# Designing a minibinder for a bacterial methylated-DNA--protein-cysteine methyltransferase

Target sequence: MIFKTYLESPIGLLEITGDKNGIHSVYFENKFEKPHNLSLTCQGCPDPLLECRRQLREYFEGWRKTFNLPFILNGTDFQKKVWTQLSKIPYGSLISYSALASQLNEPMTVRAVAGAVAKNRINIILPCHRVVGAHGHLTGYGGELWRKKWLLGFENPHV

Starting binder: MRKLTPEEFEKAMREIIEIFLQAYREGRPIEEVLKEVRKKYPNISENDALRASHLAWLKYRRE

The two are predicted to dock like this:
Amino acid sequence: MIFKTYLESPIGLLEITGDKNGIHSVYFENKFEKPHNLSLTCQGCPDPLLECRRQLREYFEGWRKTFNLPFILNGTDFQKKVWTQLSKIPYGSLISYSALASQLNEPMTVRAVAGAVAKNRINIILPCHRVVGAHGHLTGYGGELWRKKWLLGFENPHV
Amino acid sequence: MRKLTPEEFEKAMREIIEIFLQAYREGRPIEEVLKEVRKKYPNISENDALRASHLAWLKYRRE
Repeated sequence: MIFKTYLESPIGLLEITGDKNGIHSVYFENKFEKPHNLSLTCQGCPDPLLECRRQLREYFEGWRKTFNLPFILNGTDFQKKVWTQLSKIPYGSLISYSALASQLNEPMTVRAVAGAVAKNRINIILPCHRVVGAHGHLTGYGGELWRKKWLLGFENPHV
Repeated sequence: MRKLTPEEFEKAMREIIEIFLQAYREGRPIEEVLKEVRKKYPNISENDALRASHLAWLKYRRE
């Protein structure tokens, strides 16, 4: 059974989905109004969702810099390799798409890596916002580009 | 568009921080507020406006 819960964030409403085994997605909801009963508690909510919501709240409070959560990654073997490599990018750090591609032990194009990054369904926690184009250009973010800029500046106020 | 003096920039940033702070208090969509800020303060970069939003959020959280 798939559960949903929500977190209000400074850059929009986050929807968290998952089950007793782990988190399936974290995604910004693009509705103009909050769902009624923006329940901070889903009925019978599994521990992974409650913990995810708590860790994301702590992240937006400015003091959580790493996440410790079980994830359910649905994708190709290549996509999973890319998403795993994303998880290693430290808080407040940036990496280029080409640098990320070179960290994979496969001769893959930057375009293929960027495609996998764009399909990340677990926003913030798998930090696709920390991957940038050449010379720091912001491209390829699955959410809106302003959110990527917000997150980057929030994590490193000196950029 | 001309660059602001340091005094003009500091004043604009204080005003923008207050705009975002009030927006957080009222639950306004921050994307809409960002658009309004950029229109009202065309000499302030998007990155500086977003920085003001970070500072406003952190201040709002302590309230």

All structures and binding outcomes here are computed predictions, not measurements.

## E31Q

Binder E31, in helix 2, packs against target W146 and lies near the like-charged target E144. Should we expect E31Q to boost binding?

Prediction: No, expect a decline. Glutamine keeps the packing and hydrogen-bonds to E144, while binder L34 also reaches W146. These contacts look favorable and do not explain the loss.

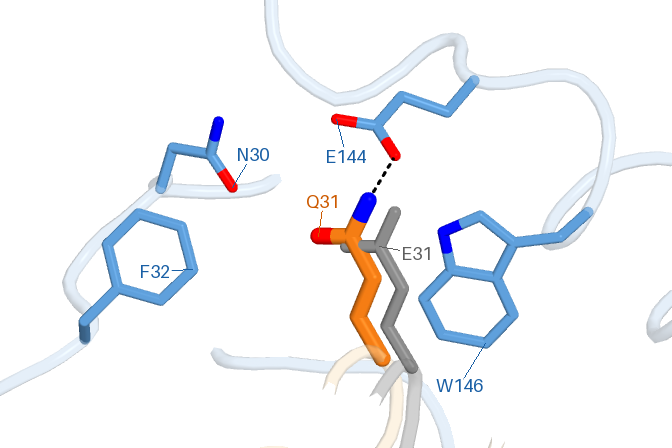
Binder replacement E31Q near target E144 and W146, with the old side chain gray, the new one orange and target residues blue. Here and below, any dashes link polar atoms that lie close in one sampled model; the description keeps to bonds found in a majority of the models.

## N47Q

Binder N47, in helix 3, has no lasting contact with the target. Gain, loss or no change from N47Q?

Prediction: Gain. Glutamine hydrogen-bonds to the backbone of target V159, and its extra length probably brings the target's tail within reach. This mutant becomes the best design so far.

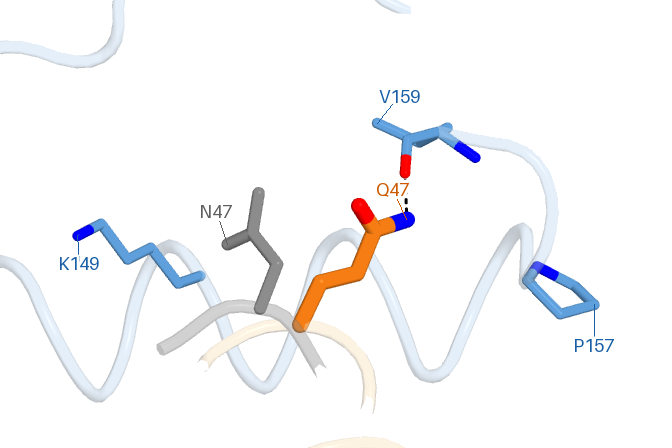
N47Q with target K149, P157 and V159.

## E31G

In the N47Q design, binder E31 both packs on and hydrogen-bonds to target W146. True or false: E31G would cost the binder some binding.

Prediction: False; binding is retained. Glycine only grazes W146, which suggests that the glutamate's contacts are dispensable. With no gain, E31 stays.

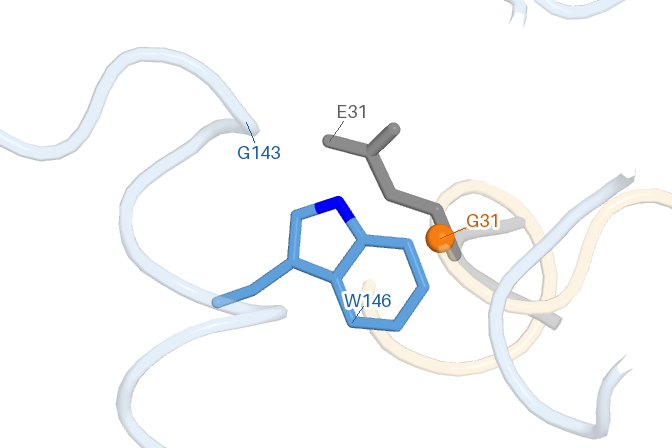
E31G with target G143 and W146.

## E31N

Binder E31 again starts with its packing and hydrogen bond to target W146. Should we expect E31N to strengthen binding?

Prediction: No, expect no change. Asparagine keeps the packing without the hydrogen bond, another sign that this bond adds little. The replacement is not kept.

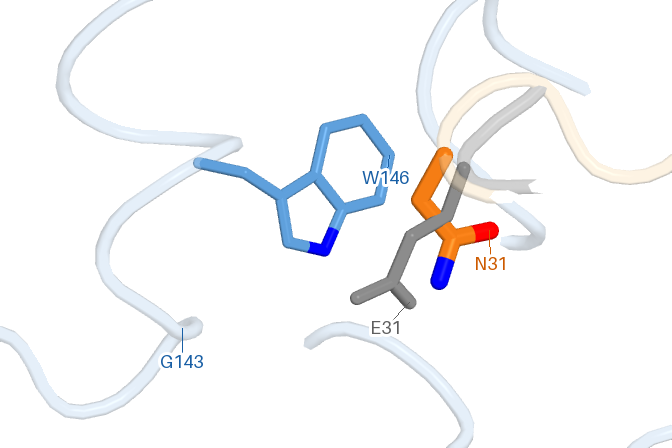
E31N beside target G143 and W146.

## W57T

Binder W57, in helix 3, rests against target P10 and F60 and hydrogen-bonds to the F60 backbone. Gain, loss or no change from W57T?

Prediction: A large loss. The mutant cannot be placed on the target with confidence. Threonine is probably too small to cover the surface that tryptophan's broad rings span. W57 stays.

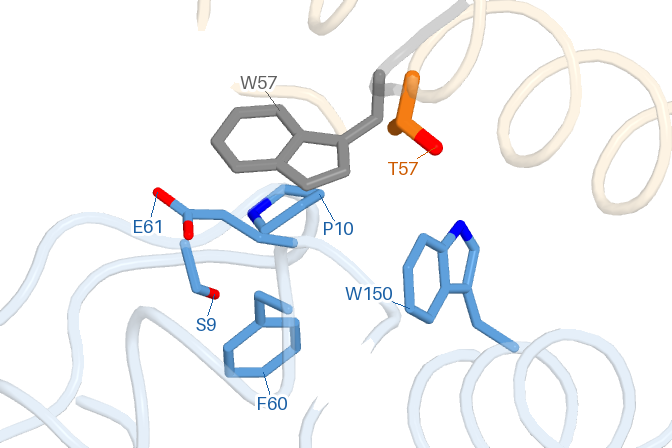
W57T with target P10, F60 and W150.

## R51W

Binder R51, in helix 3, only brushes target P157. True or false: R51W would weaken binding.

Prediction: True, and by a lot. No reliable bound arrangement emerges, so R51 stays. Its faint contact does not explain so large a drop, though a rigid, bulky tryptophan may not fit where a flexible arginine does.

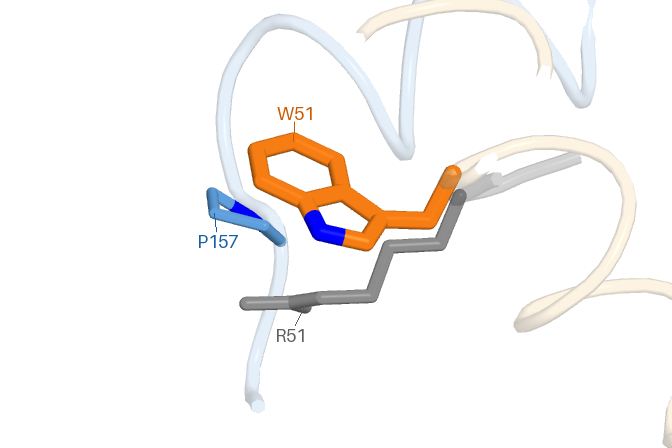
R51W near target P157.

## Y24V

Binder Y24, in helix 1, lies against target P10 and hydrogen-bonds to its backbone. Should we expect Y24V to improve binding?

Prediction: No, expect a steep decline. The binder's placement becomes uncertain. Valine is short and has no polar group, so it probably cannot anchor this target loop. Y24 stays.

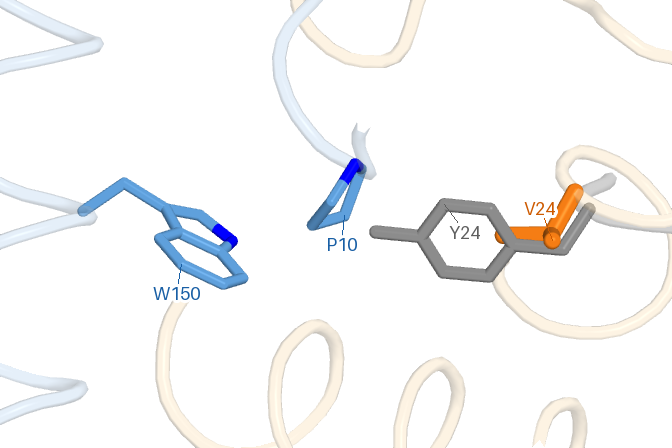
Y24V with target P10 and W150.

## P29D

Binder P29 sits in the loop before helix 2 and makes no consistent target contact. Gain, loss or no change from P29D?

Prediction: Gain. Aspartate makes no consistent contact either, so the interface offers no explanation. Removing proline may let the loop settle differently. The best design so far now carries P29D+N47Q.

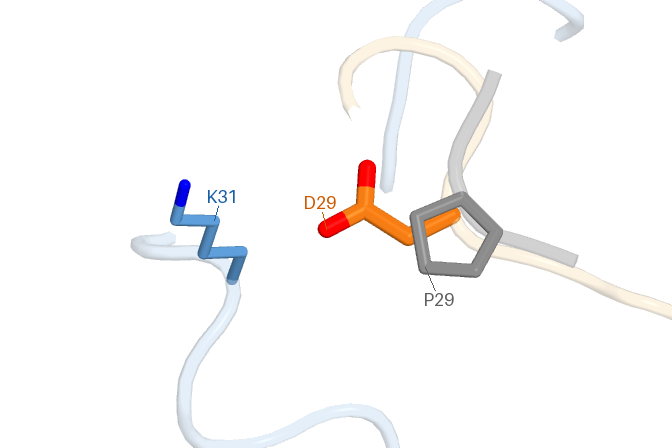
P29D near target K31.

## S53T

Binder S53, in helix 3, hydrogen-bonds to target W150. True or false: S53T would cost some binding.

Prediction: False; binding holds. Threonine also has a hydroxyl and keeps the bond, which probably explains the tolerance. Binder W57 gains packing on target E8 but loses its bond to the target F60 backbone. Binder H54 loses its bond to the W150 backbone and its packing on target G153. S53 stays.

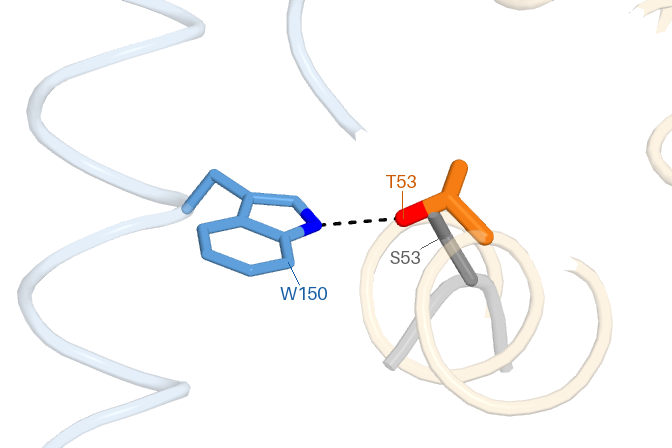
S53T beside target W150.

## Y24Q

Binder Y24 still packs on target P10 and bonds to its backbone. Should we expect Y24Q to boost binding?

Prediction: No, expect no change. Glutamine bonds to the backbone of target S9, and the binder shifts. Binder I30 gains target I11 and G12, and binder L50 gains target W146. Binder E46 and L50 lose their packing on target K149, and binder Q47 loses its bond to target V159.

Unlike valine, a long polar side chain can apparently still hold this loop. Y24 is kept.

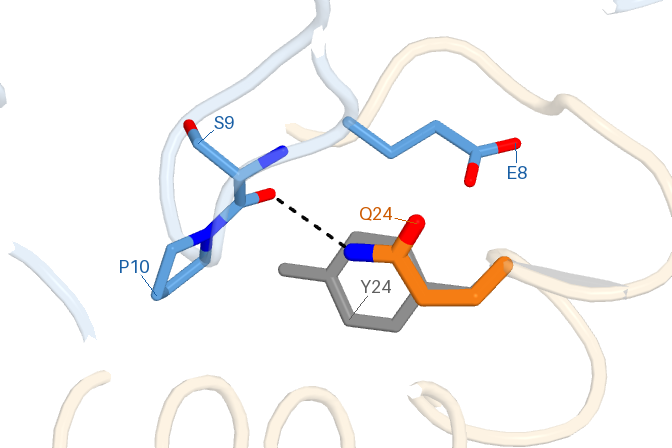
Y24Q near target E8, S9 and P10, with the old binder laid onto the new pose.

## E31M

In the best design so far, binder E31 packs on target W146, close to the negative charge of target E144. Gain, loss or no change from E31M?

Prediction: Loss. Methionine keeps the packing and removes the charge, while the salt bridge between binder R61 and target E61 disappears. That distant change may contribute, but the cause is unclear. E31 stays.

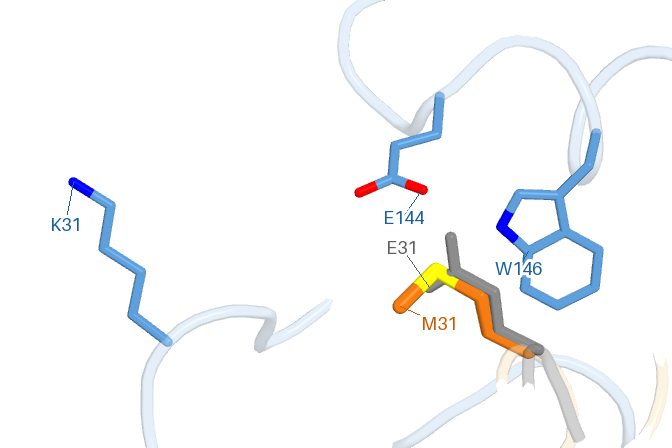
E31M with target K31, E144 and W146.

## E31D

Binder E31 has the same neighbors, target W146 and E144. True or false: shortening it with E31D would reduce binding.

Prediction: True, binding drops. Aspartate packs on W146 and hydrogen-bonds to it, so the contacts do not account for the decline. Neither charge nor size alone sorts the outcomes at this position. E31 stays.

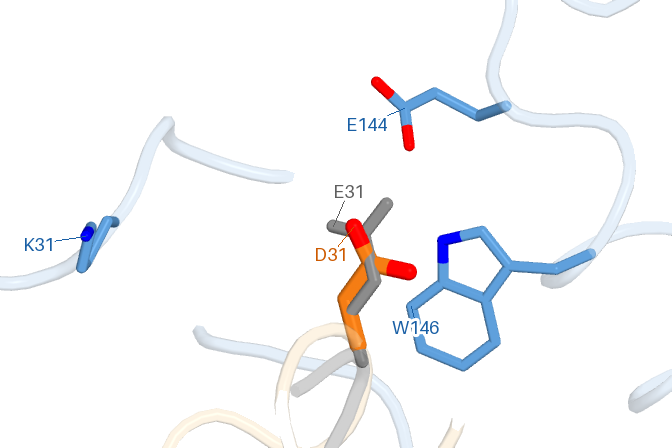
E31D beside target K31, E144 and W146.

## L50F

Binder L50, in helix 3, packs against target K149 and W150. Should we expect L50F to boost binding?

Prediction: Yes, a large boost is likely. Phenylalanine touches the same residues, and its flat, nonpolar ring probably fits better against the tryptophan and the lysine's hydrocarbon stem.

Other contacts rearrange too. Binder H54 bonds to the backbone of target F60 instead of W150 and leaves target G153. Binder W57 packs on target E8, binder Y60 hydrogen-bonds to E8, and binder E46 stops packing on K149. The best design so far becomes P29D+N47Q+L50F.

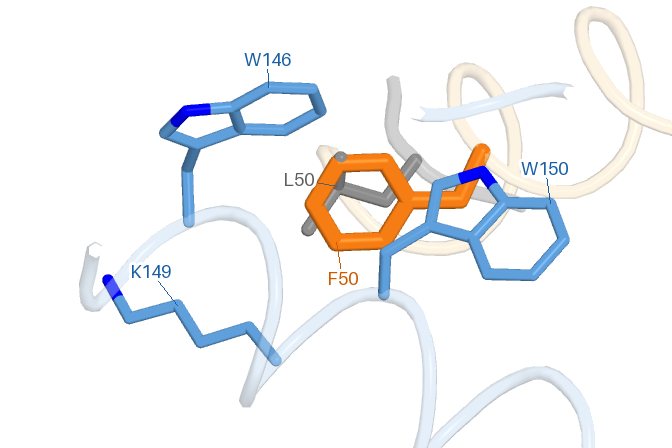
L50F with target W146, K149 and W150.

## W57V

Binder W57 now lies across target E8, S9 and P10. Gain, loss or no change from W57V?

Prediction: A large loss. Valine touches target P10 and W150 but misses E8 and S9. Binder H54 returns to its earlier partners, binder Y60 loses its bond to E8, and binder R61 replaces L58 in packing on target E61. Valine and threonine both do poorly, so size probably matters more than polarity. W57 stays.

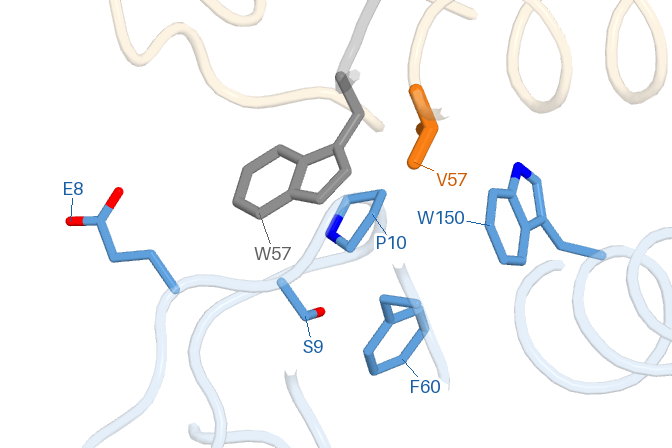
W57V with target E8, S9, P10 and W150.

## F50Y

Binder F50 rests on target K149 and W150. True or false: adding a hydroxyl with F50Y would cost some binding.

Prediction: True, much binding is lost. Tyrosine packs on the same residues, so the contacts alone give no reason. Its hydroxyl may crowd a snug site or be buried without a partner. F50 stays.

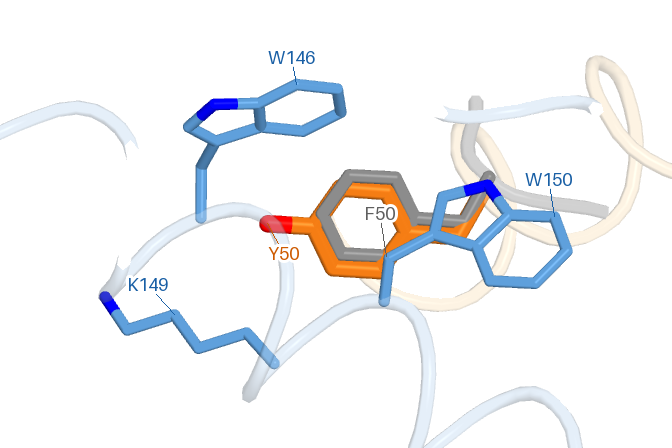
F50Y against target W146, K149 and W150.

## F50P

Binder F50 meets target K149 and W150 from within helix 3. Should we expect F50P to strengthen binding?

Prediction: No, expect a sharp decline. Proline touches target W150 and G153 but not K149. Binder L34 gains target W146, and binder Q47 gains G153 and target V159. However, binder E46 loses its salt bridge to K149, and binder L58 and Y60 lose target E61 and E8, respectively.

Proline offers less surface and probably distorts the main binding helix. F50 stays.

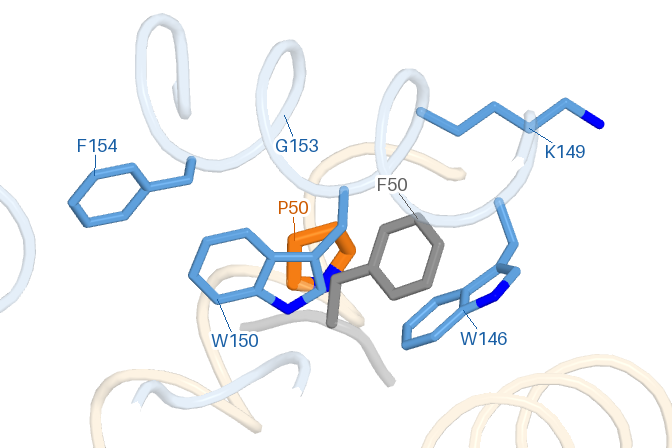
F50P with target K149, W150 and G153.

## D29W

Binder D29, in the loop, holds no regular contact with the target. Gain, loss or no change from D29W?

Prediction: No change. Tryptophan packs on target N30, F32 and E33 with no evident benefit. That two such different side chains perform alike suggests the earlier gain may come from removing proline. D29 stays.

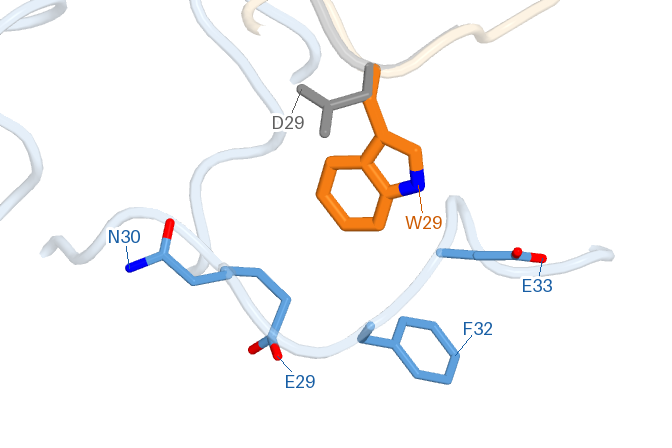
D29W near target N30, F32 and E33.

## Q47M

Binder Q47 now hydrogen-bonds to the backbone of target P157. True or false: Q47M would weaken binding.

Prediction: False; binding is retained. Methionine gives up the bond and packs on target K149. Both side chains are longer than the original asparagine, so reach may count for more than a particular bond. Q47 stays.

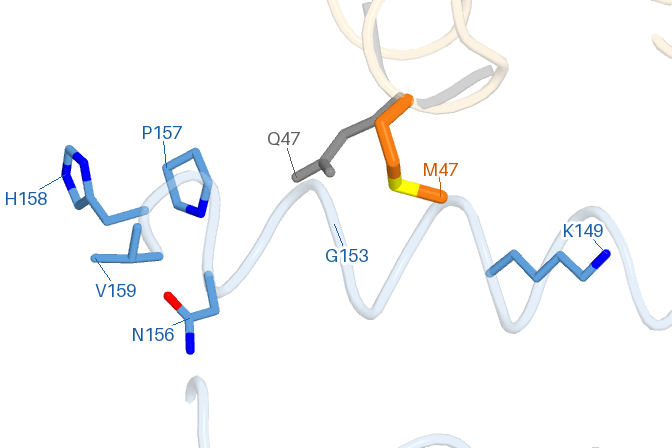
Q47M with target K149, P157 and V159.

## I30Y

Binder I30, in helix 2, packs against target W146. Should we expect I30Y to improve binding?

Prediction: No, expect a large decline. Tyrosine keeps that packing and adds a hydrogen bond to target W150, so the contacts do not explain the result. The bigger ring may crowd the space beside the two tryptophans. I30 stays.

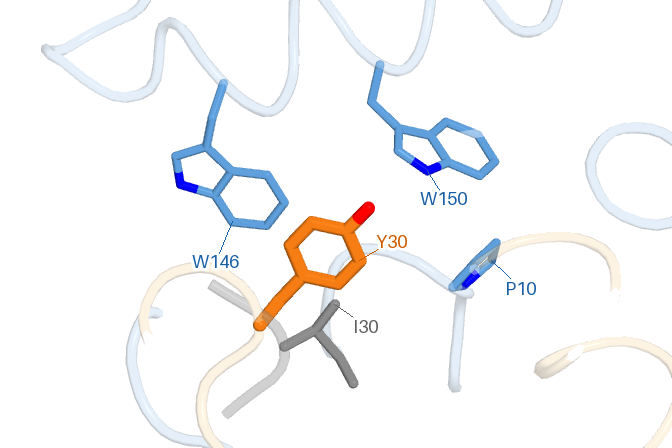
I30Y with target P10, W146 and W150.

## The best design overall

The best design carries P29D+N47Q+L50F. It is predicted to bind far better than the starting binder, with a confidently modelled interface.

Final binder: MRKLTPEEFEKAMREIIEIFLQAYREGRDIEEVLKEVRKKYPNISEQDAFRASHLAWLKYRRE

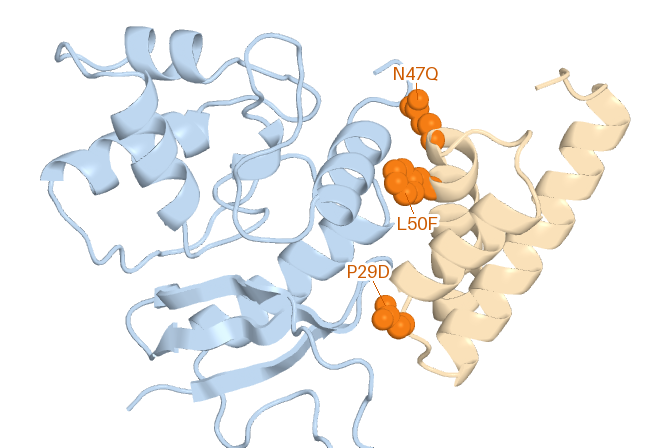
The whole final complex, with the target pale blue, the binder pale orange and the side chains that differ from the start as orange spheres.

## What this target wants from a binder

The predictions favor nonpolar packing on the target helix bearing W146, K149 and W150, together with a hold on target E8, S9 and P10. Binder helix 3 supplies most of this. Position 50 does best with phenylalanine, well ahead of leucine, tyrosine or proline. Position 57 favors a broad tryptophan over small, branched side chains.

Binder position 24 favors a side chain that can hydrogen-bond to the target loop's backbone, such as tyrosine or glutamine, and not valine. Position 30 prefers compact isoleucine to tyrosine, and position 53 accepts either serine or threonine. Binder H54 on target W150 and F154, and the salt bridge from binder E46 to target K149, also feature in the modelled interface, though neither binder residue is replaced here.

At the edges, the predictions favor a long side chain at binder position 47 and aspartate or tryptophan over proline at 29. They argue against tryptophan at 51, and no replacement tried at 31 improves on glutamate. An extra hydrogen bond or the removal of a nearby like charge is not, by itself, a dependable route to stronger predicted binding.